The target, BolA family member 2 L homeolog: MAEDGSVSAESLQEKLIRELQAEHVEVQDTSPNHCSTSFKVLVVSPLFEGKALLQRHRLVNGCLAEELKVIHAFEQKTLTPAQWEQEKQK

The starting design, a 70-residue minibinder: SRLERELERLVNELFAGVDDPDEEDIYIVTMSVKYELESEGEGRFNREIERIIERIARRKLEEYRARMAQ

In silico complex, binder last:
């Protein structure tokens, strides 16, 4: 098992909800064999309102700074609640 | 090329509205573009593509710095 010093999709989701007040979080384990070493994340938070895309990504990376030390690949998409409503209609 | 134009468009979107980009943003931009490329089809991101993205992002940072020096 990859529990020693690793993160999980659930732990990332919980932290993003707690720390960024995210209204919706999707975390996908993109690792080969799904061993929790690479992730793709969608984060919906009102804290992103009024911020440029790069500023939003900086905020997420700061929140997950310790976790990112052990993640091999981390990809993210950051949406405001309004943008998420538009995304759901596609 | 068509691919390079697409990559530049994605990088430009990430830099839009950013007042003070820096070296750390190069890595953030690269991983963000990776996300978009992989949403469009698997296998579109590799080391060569990564280097192209980093080069485009670094050029945008240098252009910003040159404008501020005027």
């Amino acid at each position: 098992m990859a529990e020693d010093g690793s993160v999980s999709a659930e732990s990332l989701q919980e932290k993003l909800i707690r720390e960024l007040q995210a209204e919706h979080v999707e975390v996908q384990d993109t690792s080969p064999n799904h061993c929790s070493t690479s992730f793709k994340v969608l984060v919906v938070s009102p804290l992103f309102e009024g911020k440029a895309l790069l500023q939003r990504h900086r905020l997420v990376n700061g929140c997950l700074a310790e976790e990112l030390k052990v993640i091999h690949a981390f990809e993210q998409k950051t949406l405001t609640p309004a943008q998420w409503e538009q995304e759901k209609q596609k | 090329s068509r691919l390079e134009r697409e990559l530049e468009r994605l990088v430009n979107e990430l830099f839009a509205g950013v007042d003070d980009p820096d070296e750390e943003d190069i890595y953030i931009v690269t991983m963000s573009v990776k996300y978009e490329l992989e949403s469009e089809g698997e296998g579109r991101f590799n080391r060569e593509i990564e280097r192209i993205i980093e080069r485009i992002a670094r050029r945008k940072l240098e252009e910003y710095r040159a404008r501020m020096a005027q």

The site on the target had two parts: a helical patch around L53, L54, H57 and R58, and a strand surface carrying K40 and the stretch from F74 to K77. The starting binder laid its second helix across both, with help from its first helix and the connecting loop. Binder residues L14, F15, V18, D25, I28, V29 and S32 met the helical patch, while K34, Y35 and E38 met the strands. All structures and outcomes described here were predicted by a model, and none came from an experiment.

The first variant combined the binder edits V29Y, M31S and Y35L. V29 had rested on target L54, M31 had grazed target F74 and E75, and Y35 had lain against target K40, E75, Q76 and K77. Introducing these edits lowered predicted affinity. The binder could no longer be placed reliably on the target, and no single edit could be blamed. The starting design remained the current lead.

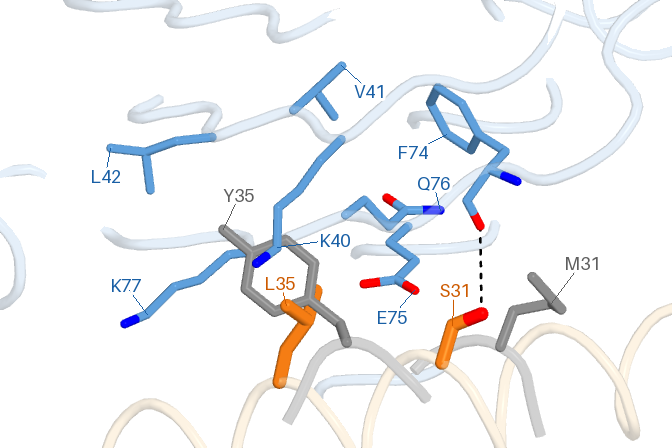
Y35L and M31S near target K40 to L42 and F74 to K77, with old side chains gray, new ones orange and target residues blue. Here and below, any dashes link polar atoms that lie close in one sampled model; only those that persist from model to model count as bonds in the text.

M31I changed only the methionine that brushed target F74 and E75. This variant's computed binding was weaker than the current lead's, and its position was uncertain. Isoleucine branches close to the backbone and may have fitted less easily than flexible methionine.

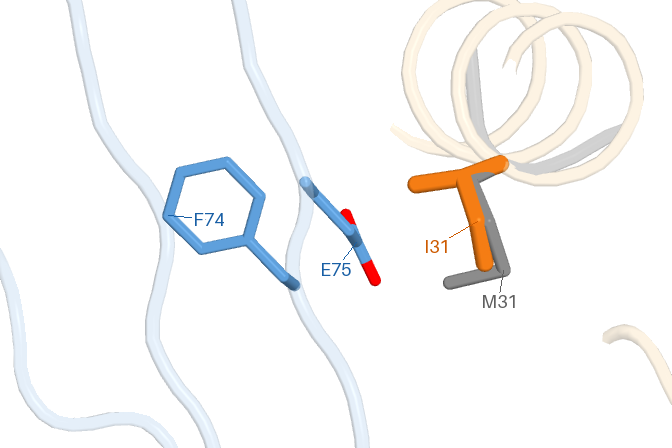
M31I beside target F74 and E75.

Y35I replaced the tyrosine that spanned target K40, E75, Q76 and K77. Introducing it was predicted to lower binding, and no dependable arrangement emerged. A broad aromatic ring can lie along the carbon stems of lysine and glutamate, a surface that isoleucine probably covered less well.

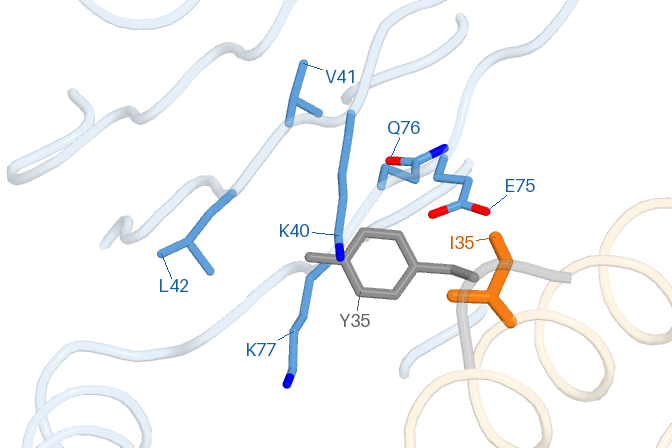
Y35I among target K40 to L42 and E75 to K77.

M31G, S32G and S39E came together in the second helix. M31 had lightly touched target F74 and E75, S32 had hydrogen-bonded to target H57, and S39 had lacked a steady partner. With these edits, modelled binding improved greatly, and the variant became the current lead. E39 formed a salt bridge with target K77, despite lying near the like-charged target E87. G31 skimmed target F74 to Q76, and G32 skimmed target H57 and Q76. The new charge pair may have helped, as may a closer approach allowed by the glycines, but their contributions were not separated.

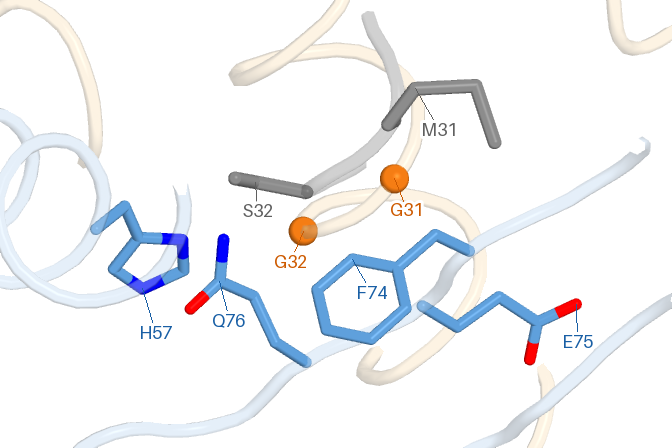
M31G and S32G facing target H57, F74, E75 and Q76.

I28W altered an isoleucine nestled among target L54, H57, R58 and N61. Its effect on predicted binding was strongly negative, leaving no trustworthy placement. Tryptophan was probably too bulky for a space that isoleucine already filled.

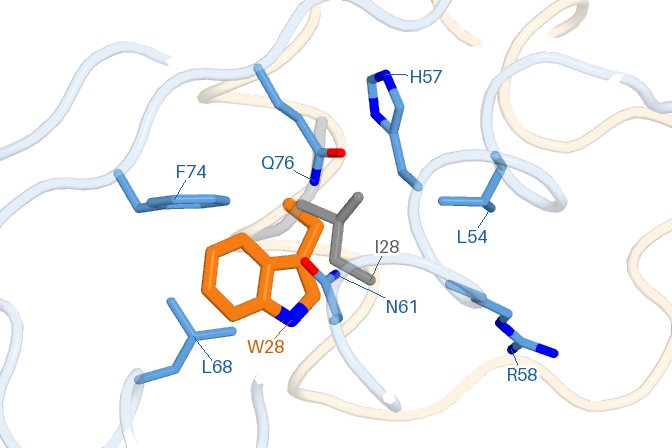
I28W amid target L54, H57, R58, N61, L68, F74 and Q76.

L7I changed a first-helix leucine that had no stable contact with the target. The prediction made this binder more potent than the current lead, and the edit was carried forward. I7 also stayed clear of the target, so the contacts did not explain the gain.

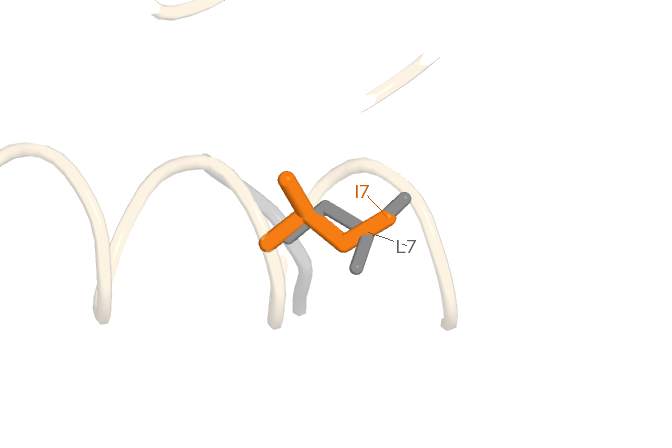
L7I, with no target residue near enough to draw.

E8R reversed the charge of the neighboring residue, likewise away from the interface. Introducing it kept expected affinity about the same, and it was not retained. R8 found no target partner, although binder E39 switched its salt bridge from target K77 to target K40, perhaps an even trade.

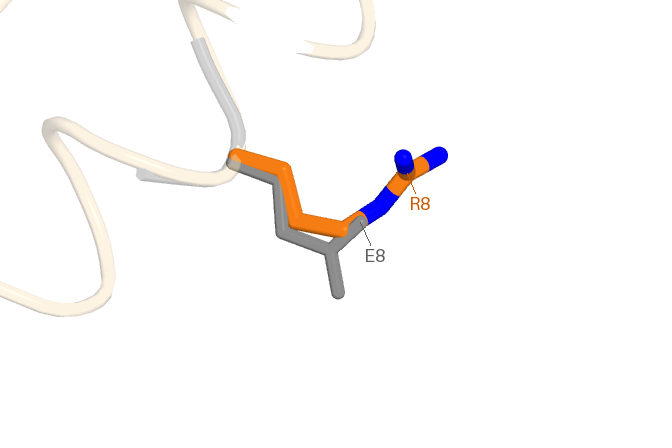
E8R, with no target residue in drawing range.

I53A and I56L changed two third-helix isoleucines, neither in steady contact with the target. This variant's modelled binding was far weaker than the current lead's, with no well-defined complex. The edits may have disturbed the packing that supported the binding helix, though neither was tested alone.

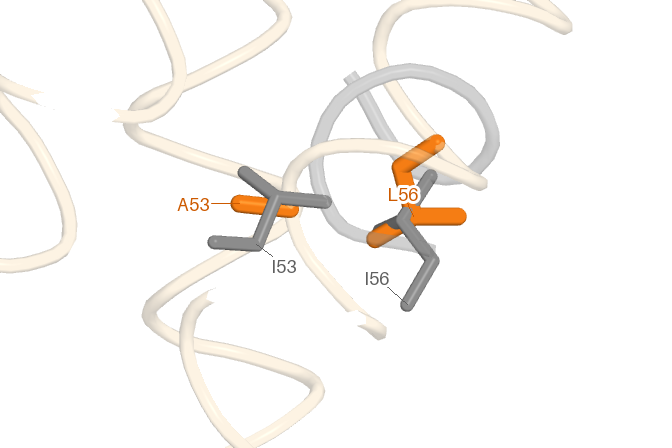
I53A and I56L, with no target residue close enough to show.

T30I replaced a threonine that sat in the second helix without engaging the target. Introducing it lowered computed binding sharply and left the binder's position unresolved. No direct contact of T30 accounted for this, but a larger, nonpolar side chain might have altered how the binder's helices fitted together.

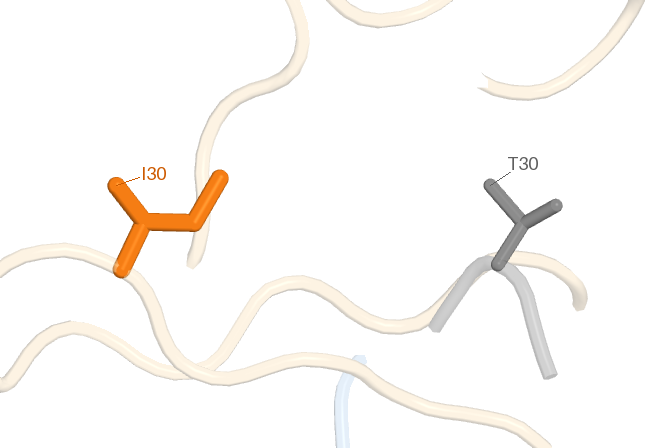
T30I laid onto the earlier design's pose, with no target residue near enough to draw.

Y35I was then paired with E36T. Y35 still lay across target K40 and E75 to K77, while E36 only grazed target K77. With both edits, predicted binding weakened greatly, and the new contacts could not be established. Losing the ring was a likely contributor, given the earlier result for Y35I alone, but the share of E36T was unknown.

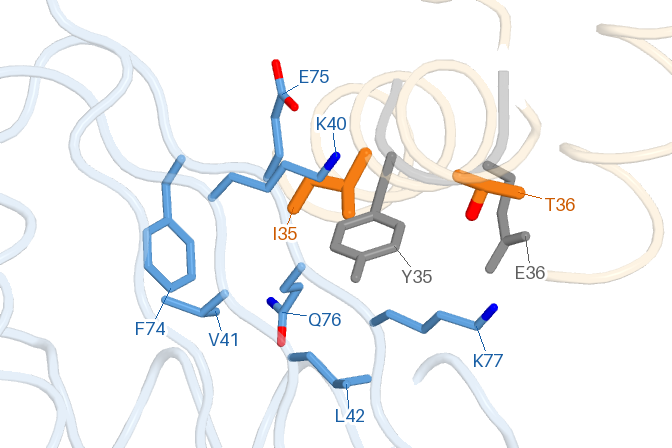
Y35I and E36T laid onto the earlier design's pose, near target K40 to L42 and F74 to K77.

V29W and E38Y placed aromatic rings at two interface positions. V29 had leaned on target L54, and E38 had formed a salt bridge with target K40 while lying near target E75. The modelled effect on binding was strongly negative, and no convincing complex formed. Crowding at position 29, loss of the charge pair at 38, or both could have been responsible.

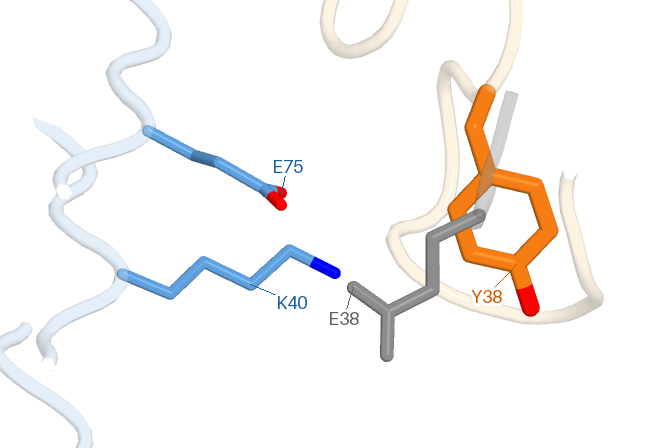
E38Y beside target K40 and E75.

V29S exchanged that same valine, against target L54, for a small polar residue. The binder was predicted to be far less potent than the current lead. S29 made no lasting target contact, and binder D20 lost a salt bridge with target R58. Valine may have helped seat the helix and the preceding loop, a job for which serine was perhaps too small and polar.

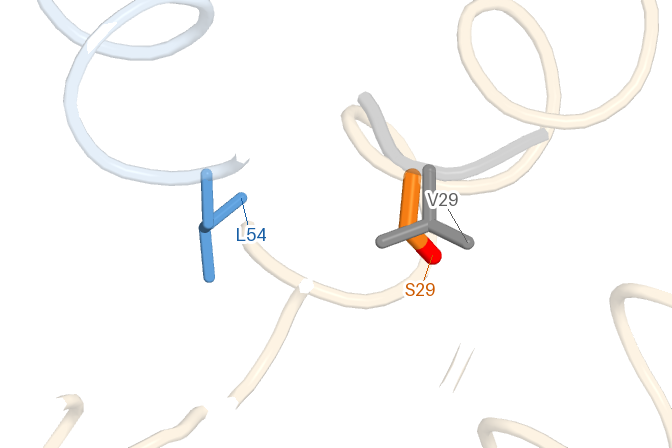
V29S beside target L54.

G32S and Y35Q restored a serine and replaced the tyrosine. G32 had just reached target H57 and Q76, and Y35 had covered target K40 and E75 to K77. Introducing the pair greatly lowered expected affinity, with no reliable placement. Glutamine can hydrogen-bond but probably could not substitute for the ring's surface, and serine may have added crowding.

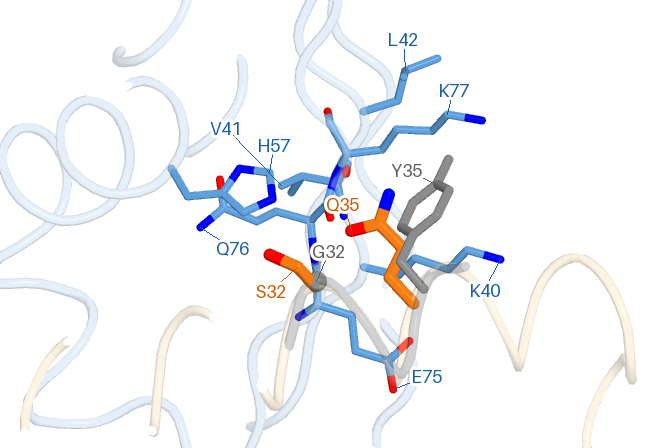
Y35Q and G32S laid onto the earlier design's pose, near target K40 to L42, H57 and E75 to K77.

P21I and K60Y changed a loop proline that brushed target R58 and a third-helix lysine with no steady target partner. With these edits, computed binding improved, and the variant became the current lead. I21 still only brushed target R58, Y60 stayed off the interface, and binder V29 no longer pressed against target L54, suggesting that this contact was itself dispensable. The contacts did not explain the gain, which might have come from changes within the binder.

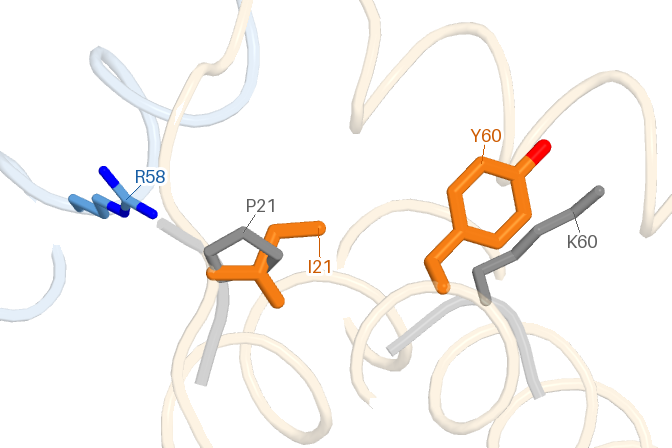
P21I and K60Y, shown with target R58.

T30I returned alongside I56L, both at positions without regular target contact. Their effect on predicted binding was strongly negative, and the binder had no settled position. T30I had been similarly costly alone, so it may have sufficed to cause the loss.

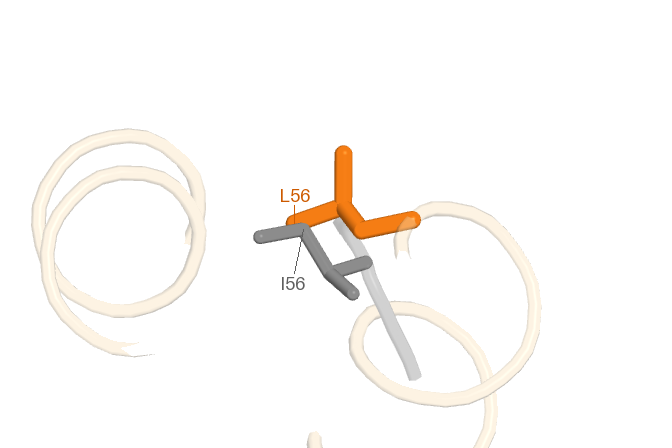
I56L, with no target residue close enough to draw.

E36D and E38L altered two glutamates. E36 by then formed a salt bridge with target K77, and E38 formed one with target K40, near target E75. In the prediction, the edits rendered the binder less potent than the current lead. D36 only grazed target K77, and L38 made slight contact with target K40 and E75. Aspartate presumably lacked the reach and leucine lacked the charge, so losing both bridges likely outweighed any relief from repulsion.

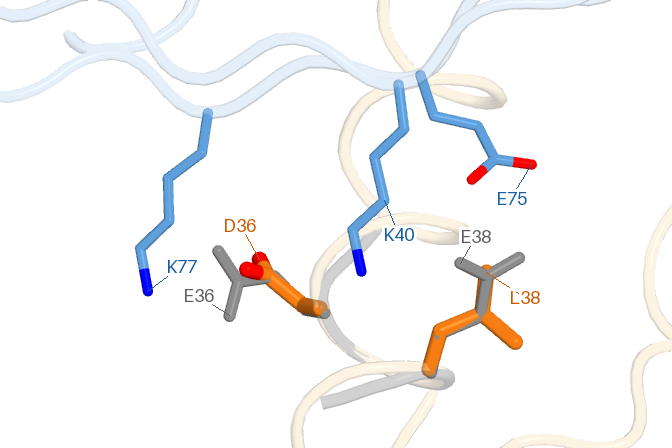
E38L and E36D near target K40, E75 and K77.

The best design overall carried L7I, P21I, M31G, S32G, S39E and K60Y, and was predicted to bind far better than the starting design.

Its sequence: SRLEREIERLVNELFAGVDDIDEEDIYIVTGGVKYELEEEGEGRFNREIERIIERIARRYLEEYRARMAQ

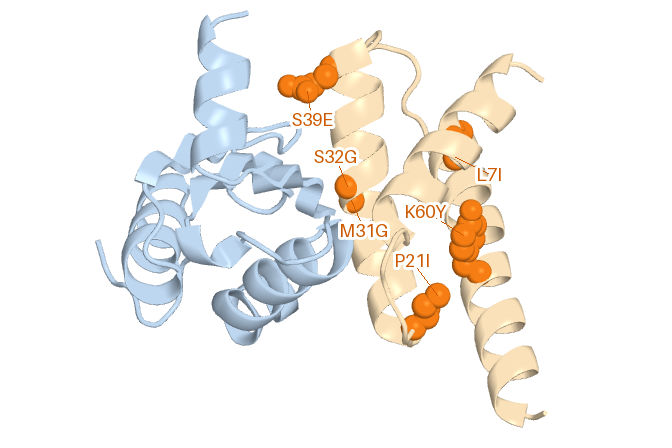
The whole final complex, with the target pale blue, the binder pale orange and side chains that differ from the start as orange spheres.

The predictions favored a binder that met each part of the site with its own chemistry. At the helical patch, nonpolar binder residues L14, F15, V18 and I28 covered target L53, L54 and H57, while binder D20 and D25 paired with target R58. On the strands, the predictions favored an aromatic ring at binder position 35 and long acidic side chains beside it, with E38 reaching target K40, and E36 and E39 reaching target K77. Glycines at binder positions 31 and 32 were favored as a set with E39. Away from the main contacts, I7 was favored alone, and I21 and Y60 as a pair.

The binder changes to avoid, by these predictions, were tryptophan at 28, serine at 29 and isoleucine at 30, 31 or 35. Combinations that put a large ring at 29, otherwise replaced Y35, or removed the glutamate bridges also fared poorly. So did I53A with I56L, suggesting that the support behind the binding helix needed as much care as the face it showed the target.